# Fitting an antibody to a mixed polar and aromatic site on a Vibrio helicase

This site on the replicative DNA helicase of Vibrio sets charged and polar side chains beside exposed leucines and aromatic rings. A binder has to cover the nonpolar surface while replacing the hydrogen bonds that buried polar groups would otherwise make with water. All structures and binding outcomes here are computed, and none comes from an experiment.

Target sequence: MATETMMKRKRSRLPPHSLEAEVNLLSGLLYNQTAWPELSSQLHRTLFYGQLHREVFDALAALFTFHREVSFQMLSDELRKRDADAQYYQLQELERYQINAASVTRYAEIVIERYQQREAWFAEHEGY

Starting antibody Fv: VH: QVQLQESGPGLVKPSQTLSLTCSFSGFLLNSVDDGIGWIRQPSGKGLEWLAYIFGIGYTKYNPSLKSRLTISKDTSKNQVSLKITSVTAADTAVYFCARLFPYTADYWGQGTLVTVSS VL: DIQMTQSTSSLSASVGDRVTITCRASQRVIWELAWYQQKPGKAVKLLIYYISILQSGVPSRFSGSGSGTDYTLTISSLQQEDFATYFCQQSWSSRQTFGQGTKLEIK

Structure prediction before any mutation:
């Protein structure tokens, strides 16, 4: 009882975020790559709450710097070079969510909005 | 109530494989933001991250040791294991496991001393 | 890699004192900075996360602050049970790192 209540309070006290929107944005960038030139100036690793998602974003951004097309295997290899072993199931999560191009911008907006809310949340807690 | 407990061999000979188990209760290791990490502390020294694993299988290894480390989970037993191959005296330390939620170690085990000695 | 430096390895103080422990990061950690308390024979305890947020069950005499690269843990009125080693830690980088620790001893 106390442990469940403490865990509920801990989760409700987490800064604003949407891990679902982050996964969908990253999947969208990988599988609808024409979105990268349109969105890249708005996207930075700081926008991502999830630690894995920051790693994936950094890897994608690096790969798009040097390649016109980026495959799932190229992403996996790049993550391994960065000492991140995103096990098969984590990378399959990106493949499982293969969202359409029309949704990529929508998820970028959600991720950015959650980041802005997160900055406001930290400002209210005086330690930021 | 979140609890974690390490178990290990106590004494290991050089060149052998050190196997550690973290048994946990009070939470499930099944999401993107719940993880288990292994940290060690040689006598009189600081804390060093070794590896961590998240419920969806994401793993990360300390690059200075990564060729020697393997972390794995058995969610049916609420256990996470760490193996360190080819141990030397430099691997003598207290080994801790801890829950990550999401990236801060909010609950730790008591630690288990492992001595590498002939 | 982000290096965490606690320039003071040992600090002496008396019960009732206000104590400040500092931690410097080699680059910004945004908001992902935590403080831990370690006592011999006991599990390490999280005190503060996200720079200044007090973990549930931690006494209110503990507080954290800082920005950019400089962070502090403050104990407003030191109690007997507060003599321990304190570590800062960053989790902004996926290769998380700890400061080397500051041992708080009885004067």
């Amino acid at each position: 009882m106390a442990t469940e209540t403490m865990m509920k309070r801990k989760r409700s006290r987490l800064p604003p975020h949407s891990l679902e929107a982050e996964v969908n944005l990253l999947s969208g960038l990988l599988y609808n790559q024409t979105a990268w030139p349109e969105l890249s100036s708005q996207l930075h690793r700081t926008l991502f709450y999830g630690q894995l998602h920051r790693e994936v974003f950094d890897a994608l951004a690096a790969l798009f710097t040097f390649h016109r097309e980026v495959s799932f295997q190229m992403l996996s290899d790049e993550l391994r070079k960065r000492d991140a072993d995103a096990q098969y199931y984590q990378l399959q999560e990106l493949e499982r969510y293969q969202i359409n191009a029309a949704s990529v911008t929508r998820y970028a907006e959600i991720v950015i909005e959650r980041y802005q809310q997160r900055e406001a949340w930290f400002a209210e807690h005086e330690g930021y | 109530q979140v609890q974690l407990q390490e178990s290990g061999p106590g004494l290991v000979k050089p060149s052998q494989t050190l196997s550690l188990t973290c048994s946990f209760s009070g939470f499930l290791l099944n999401s993107v933001d719940d993880g288990i990490g292994w940290i060690r502390q040689p006598s009189g020294k600081g804390l060093e991250w070794l590896a961590y694993i998240f419920g969806i299988g994401y793993t990360k290894y300390n690059p200075s040791l990564k060729s020697r480390l393997t972390i794995s989970k058995d969610t049916s037993k609420n256990q996470v294991s760490l193996k360190i191959t080819s141990v030397t005296a430099a691997d003598t330390a207290v080994y801790f496991c801890a829950r990550l939620f999401p990236y801060t170690a909010d609950y730790w085990g008591q630690g288990t001393l492992v001595t590498v000695s002939s | 890699d982000i290096q965490m430096t606690q320039s003071t390895s040992s600090l002496s103080a008396s019960v009732g004192d206000r104590v400040t422990i500092t931690c410097r990061a080699s680059q910004r950690v945004i908001w992902e900075l935590a403080w831990y308390q370690q006592k011999p024979g006991k599990a390490v305890k999280l005190l503060i996360y996200y720079i200044s947020i007090l973990q549930s069950g931690v006494p209110s005499r503990f507080s954290g602050s800082g920005s950019g690269t400089d962070y502090t843990l403050t104990i407003s009125s030191l109690q007997q049970e507060d003599f321990a080693t304190y570590f800062c830690q960053q989790s902004w980088s996926s290769r998380q790192t700890f400061g080397q620790g500051t041992k708080l001893e009885i004067k």

HC and LC mark the antibody's heavy and light chains, each numbered sequentially. Every variant is compared with the parent, the best design up to that point.

## The heavy-chain loops and the light-chain contacts around them

The first variant changes HC aspartate 34 to tryptophan, HC isoleucine 56 to tyrosine and HC phenylalanine 101 to glutamine. In the parent, HC Asp34 has no stable contact, HC Ile56 rests against target Gln90, and HC Phe101 lies against target Lys10, Arg11 and Leu14. The variant ranks far lower and has no reliable pose. Either the lost ring or the added bulk could be responsible.

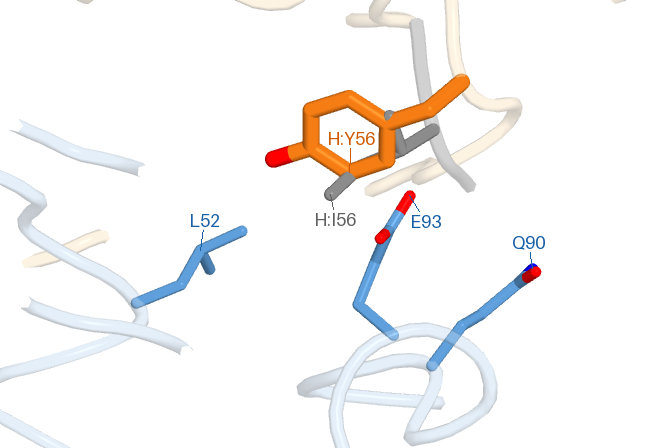
HC isoleucine 56 to tyrosine, with the old side chain gray, the new one orange, and target Leu52, Gln90 and Glu93 blue. Here and below, any dashes link polar atoms that lie close in one sampled model; the text counts only contacts that most of the models share.

Next, HC phenylalanine 101 to aspartate joins LC serine 93 to lysine and LC serine 94 to glutamine. LC Ser93 only grazes target Gln51, while LC Ser94 touches it and hydrogen bonds to target Glu55. This combination also ranks far lower. Its placement is uncertain, though a carboxylate would plausibly suit target Leu14 less well than a phenyl ring does.

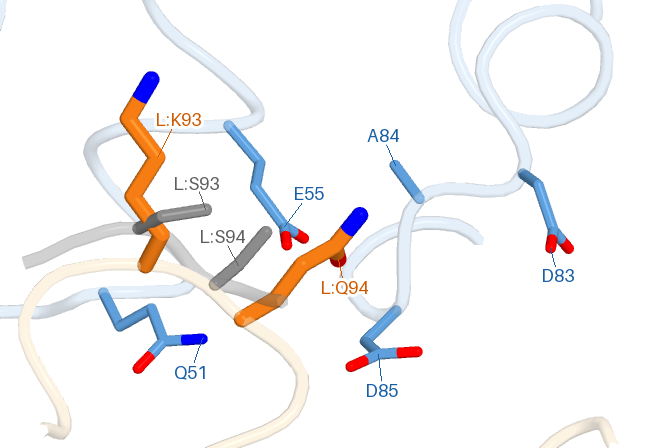
LC serine 94 to glutamine and serine 93 to lysine, with target Gln51, Glu55 and Asp83.

HC glycine 57 to aspartate and HC tyrosine 58 to arginine alter CDR-H2, where the glycine brushes target Asp85 and Gln90 and the tyrosine covers target Leu52, Ala86 and Gln90. The pair ranks lower, without a dependable structure. Repulsion from target Asp85 and loss of aromatic packing are both possible causes.

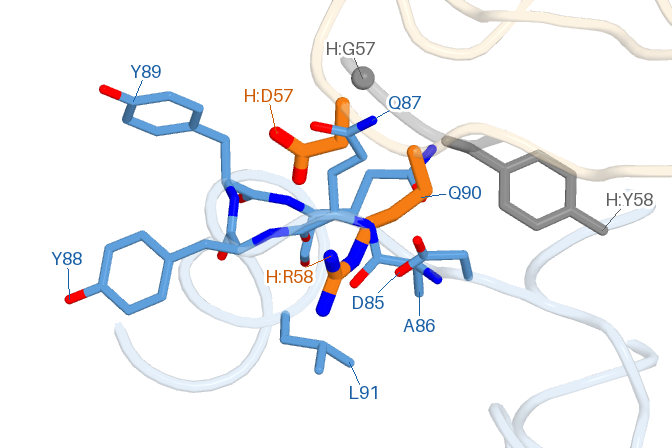
HC tyrosine 58 to arginine and glycine 57 to aspartate, laid onto the parent's pose near target Asp85, Ala86 and Gln90.

Another variant pairs HC tyrosine 58 to phenylalanine with HC proline 102 to aspartate. The proline sits against target Tyr49. The result ranks lower, and its contacts cannot be assigned with confidence. A charge beside the target's ring may be costly, but its effect cannot be separated from that of the missing hydroxyl.

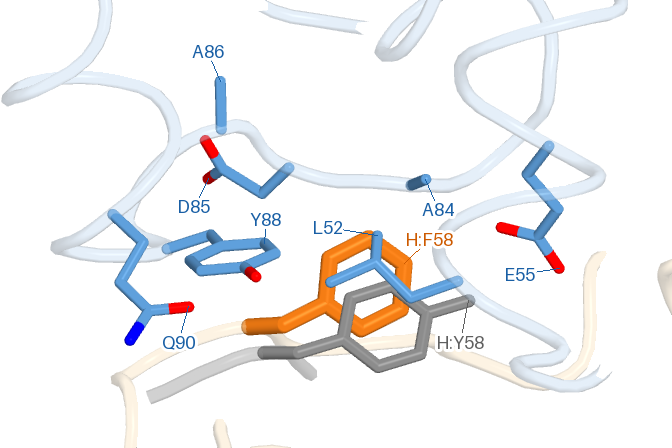
HC tyrosine 58 to phenylalanine, with target Leu52, Glu55 and Gln90.

LC leucine 54 to isoleucine comes with LC serine 94 to arginine. The leucine's backbone hydrogen bonds to target Arg13, and the serine bonds to target Glu55. Together they rank far lower, with no trustworthy pose. Although arginine could pair with glutamate, it may be too long for the space that serine occupies.

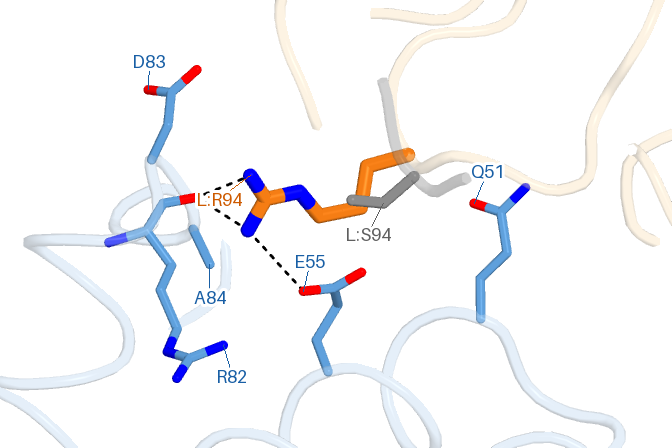
LC serine 94 to arginine, with target Gln51, Glu55 and Arg82.

HC isoleucine 56 to serine, HC glycine 57 to serine and HC phenylalanine 101 to glutamate revisit the contacts at target Gln90 and Leu14. The variant ranks far lower and cannot be placed reliably. Every polar replacement of HC Phe101 accompanies a large drop, suggesting a need for nonpolar surface, although none is tested alone. The starting design remains the parent.

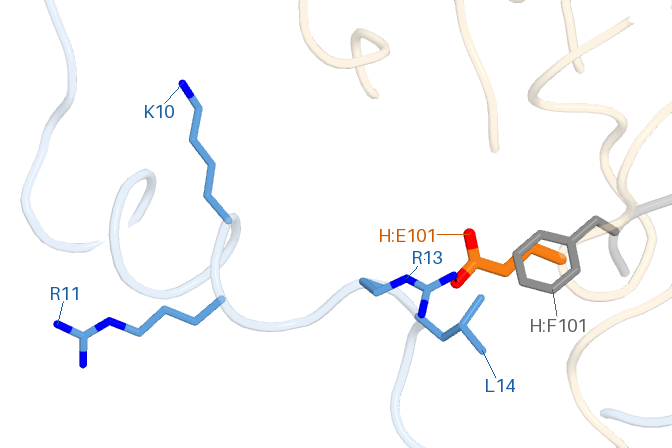
HC phenylalanine 101 to glutamate, with target Lys10, Arg11, Arg13 and Leu14.

## Around target Tyr49 and Gln51

HC proline 102 to histidine is combined with LC glutamine 96 to tyrosine. The proline touches target Tyr49, whereas the glutamine has no persistent target contact. This variant ranks far higher and becomes the parent.

HC His102 packs against target Leu14 and Tyr49 and hydrogen bonds to the latter. LC Tyr96 reaches target Gln51 with both packing and a hydrogen bond, and LC Glu32 gains a bond to the same glutamine. Each new ring offers a flat surface with a polar edge, which probably suits these partly polar partners. The credit belongs to the pair.

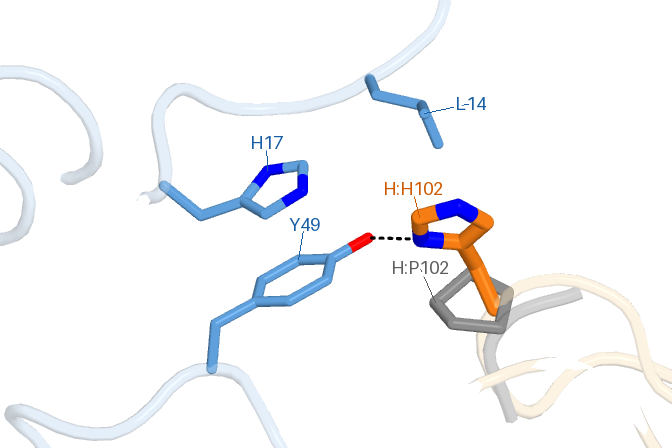
HC proline 102 to histidine, with target Leu14, His17 and Tyr49.

The next substitutions are HC tyrosine 58 to methionine, HC threonine 59 to lysine and HC tyrosine 103 to phenylalanine. In the new parent, HC Tyr58 contacts target Leu52 and Ala84 and hydrogen bonds to target Glu55. HC Thr59 skims target Asp83 and Ala84, while HC Tyr103 lies over target Gly50 and Gln51 and bonds to the glutamine's backbone.

The variant ranks far lower. HC Met58 still touches target Leu52, HC Lys59 makes a backbone hydrogen bond with target Asp85, and HC Phe103 covers target Tyr49 through Gln51. Both tyrosine hydrogen bonds are gone, however, and the new contacts apparently do not compensate.

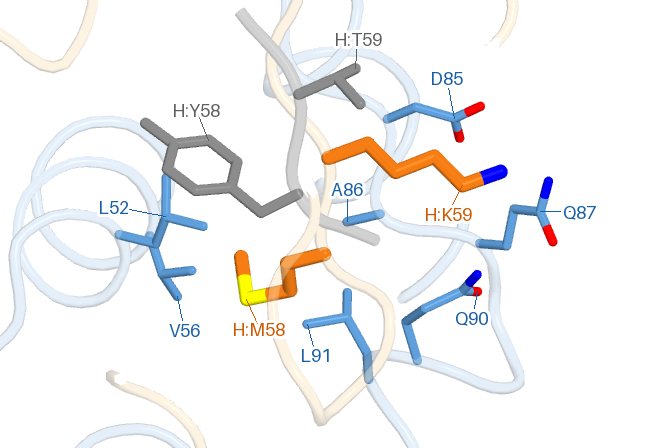
HC tyrosine 58 to methionine and threonine 59 to lysine, with target Leu52, Asp85 and Gln90.

A related variant makes only HC tyrosine 58 to methionine and HC tyrosine 103 to phenylalanine. It too ranks far lower than the parent, so the drop does not require the lysine. The methionine meets target Leu52 and Gln90, and the phenylalanine packs as in the previous variant. At least one tyrosine seems important, plausibly through its hydroxyl.

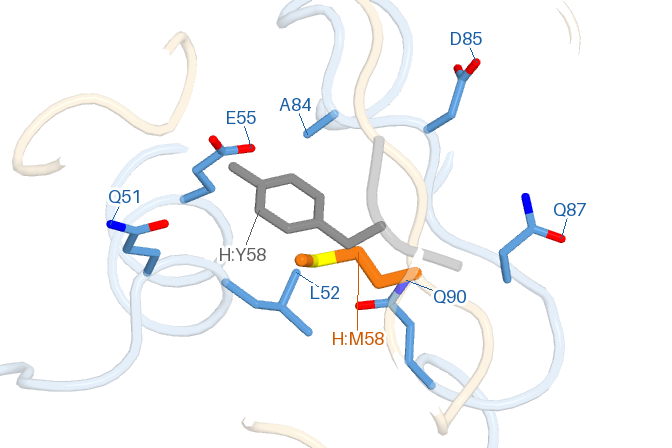
HC tyrosine 58 to methionine, with target Gln51, Leu52, Glu55 and Gln90.

LC glutamate 32 to serine and LC serine 91 to isoleucine change two partners of target Gln51. The glutamate hydrogen bonds to it and forms a salt bridge with target Arg54, while LC Ser91 bonds through its backbone. The design ranks far lower, and no convincing pose emerges. Losing the charge pair or crowding the glutamine could explain this.

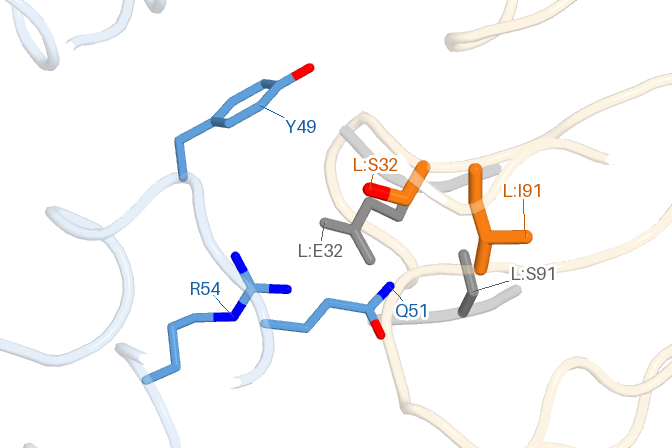
LC glutamate 32 to serine and serine 91 to isoleucine, with target Tyr49, Gln51 and Arg54.

HC aspartate 33 to methionine, LC tyrosine 49 to phenylalanine and LC serine 94 to threonine come next. In the parent, the aspartate scarcely reaches target Leu19, the tyrosine hydrogen bonds to target Arg13, and the serine only brushes target Glu55. The variant ranks higher, and all three substitutions carry forward.

HC Met33 lies against target Leu19 and Tyr49, and LC Thr94 against target Gln51 and Glu55. LC Phe49 gives up the bonds to target Arg13. HC Tyr52 and HC Tyr58 gain hydrogen bonds to target Gln51 as LC Glu32 and LC Ser91 lose theirs. Better packing may outweigh the losses, but no single substitution is isolated.

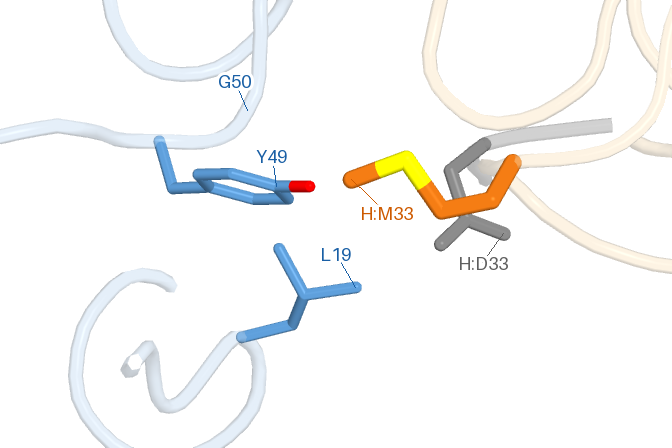
HC aspartate 33 to methionine, with target Leu19, Tyr49 and Gly50.

## CDR-H2, CDR-L2 and their neighbours

HC threonine 59 to serine accompanies LC leucine 54 to isoleucine and LC serine 91 to proline. The threonine now grazes target Asp83, the leucine has no lasting contact, and LC Ser91 lightly touches target Gln51 and Arg54. This set ranks far lower.

HC Ser59 stays marginal, while LC Ile54 and LC Pro91 make backbone hydrogen bonds to target Arg13 and Gln51, respectively. Other light-chain bonds appear too, but HC Tyr52 loses its bond to target Gln51, and HC Tyr58 loses those to target Gln51 and Glu55. That exchange may be unfavorable, though the contacts do not explain the size of the drop.

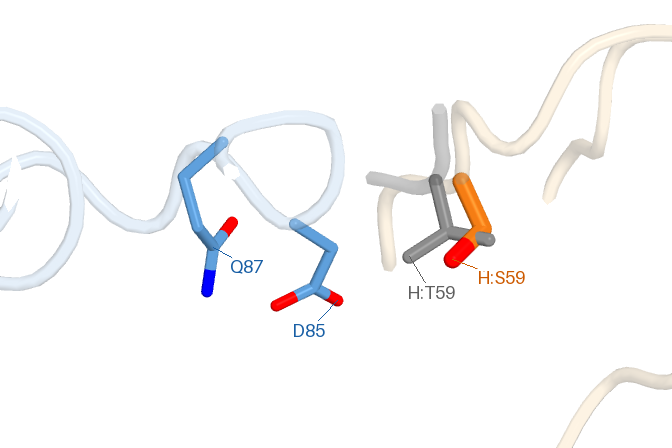
HC threonine 59 to serine, with target Asp85 and Gln87.

HC isoleucine 56 to leucine is paired with LC tyrosine 50 to phenylalanine. The isoleucine just reaches target Leu52, while the tyrosine contacts target Pro15, Tyr49 and Phe122 and hydrogen bonds to target Tyr49. The variant ranks about level, and the parent is kept. HC Leu56 meets target Tyr88, and LC Phe50 retains target Pro15 and Phe122 but loses target Tyr49. Either the hydroxyl matters little or the leucine offsets its loss.

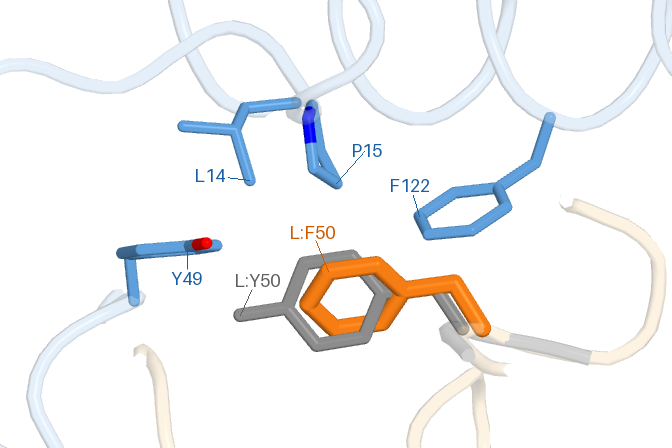
LC tyrosine 50 to phenylalanine, with target Pro15, Tyr49 and Phe122.

HC isoleucine 56 to tyrosine, LC glutamate 32 to phenylalanine and LC isoleucine 53 to lysine alter, respectively, the faint contact with target Leu52, the salt bridge with target Arg54, and packing against target Trp121 and His125. The variant ranks lower.

HC Tyr56 hardly touches target Tyr89, and LC Lys53 keeps the packing while bonding to the backbone of target Ser12. LC Phe32 rests against target Tyr49 but cannot form the salt bridge, and HC Tyr58 again loses its hydrogen bonds. These losses probably outweigh the gains, which include a salt bridge from HC Lys60 to target Asp85.

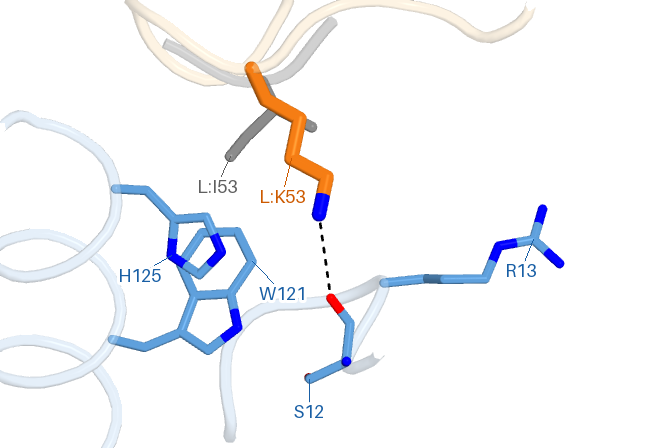
LC isoleucine 53 to lysine, with target Ser12, Trp121 and His125.

## The interface as a whole

The best design carries HC Met33, HC His102, LC Phe49, LC Thr94 and LC Tyr96. It ranks far higher than the start, and its interface is predicted with confidence.

Its sequence: VH: QVQLQESGPGLVKPSQTLSLTCSFSGFLLNSVMDGIGWIRQPSGKGLEWLAYIFGIGYTKYNPSLKSRLTISKDTSKNQVSLKITSVTAADTAVYFCARLFHYTADYWGQGTLVTVSS VL: DIQMTQSTSSLSASVGDRVTITCRASQRVIWELAWYQQKPGKAVKLLIFYISILQSGVPSRFSGSGSGTDYTLTISSLQQEDFATYFCQQSWSTRYTFGQGTKLEIK

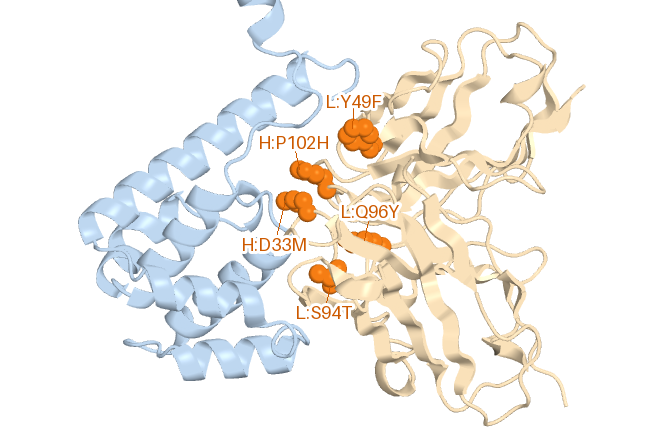
The whole complex, with the target pale blue, the antibody pale orange and the side chains that differ from the start as orange spheres.

The predictions favor rings that both pack and hydrogen bond at the center of the site: HC His102 at target Tyr49, HC Tyr103 and LC Tyr96 at target Gln51, and HC Tyr58 at target Gln51, Leu52 and Glu55. They also favor nonpolar cover for target Leu14 and Leu19, supplied by HC Phe101 and HC Met33, along with an acid at LC 32 facing target Arg54 and a small side chain at LC 94. LC Trp31 and LC Trp92 add packing around target Thr46, though neither is varied.

Because the substitutions come in groups, preferences at single positions remain inferences. With that limit, the predictions favor avoiding polar replacements at HC 101, aspartate at HC 102, long side chains at LC 94, and isoleucine or proline at LC 91. They also favor keeping the hydrogen bonds of the central heavy-chain tyrosines over trading them for contacts elsewhere.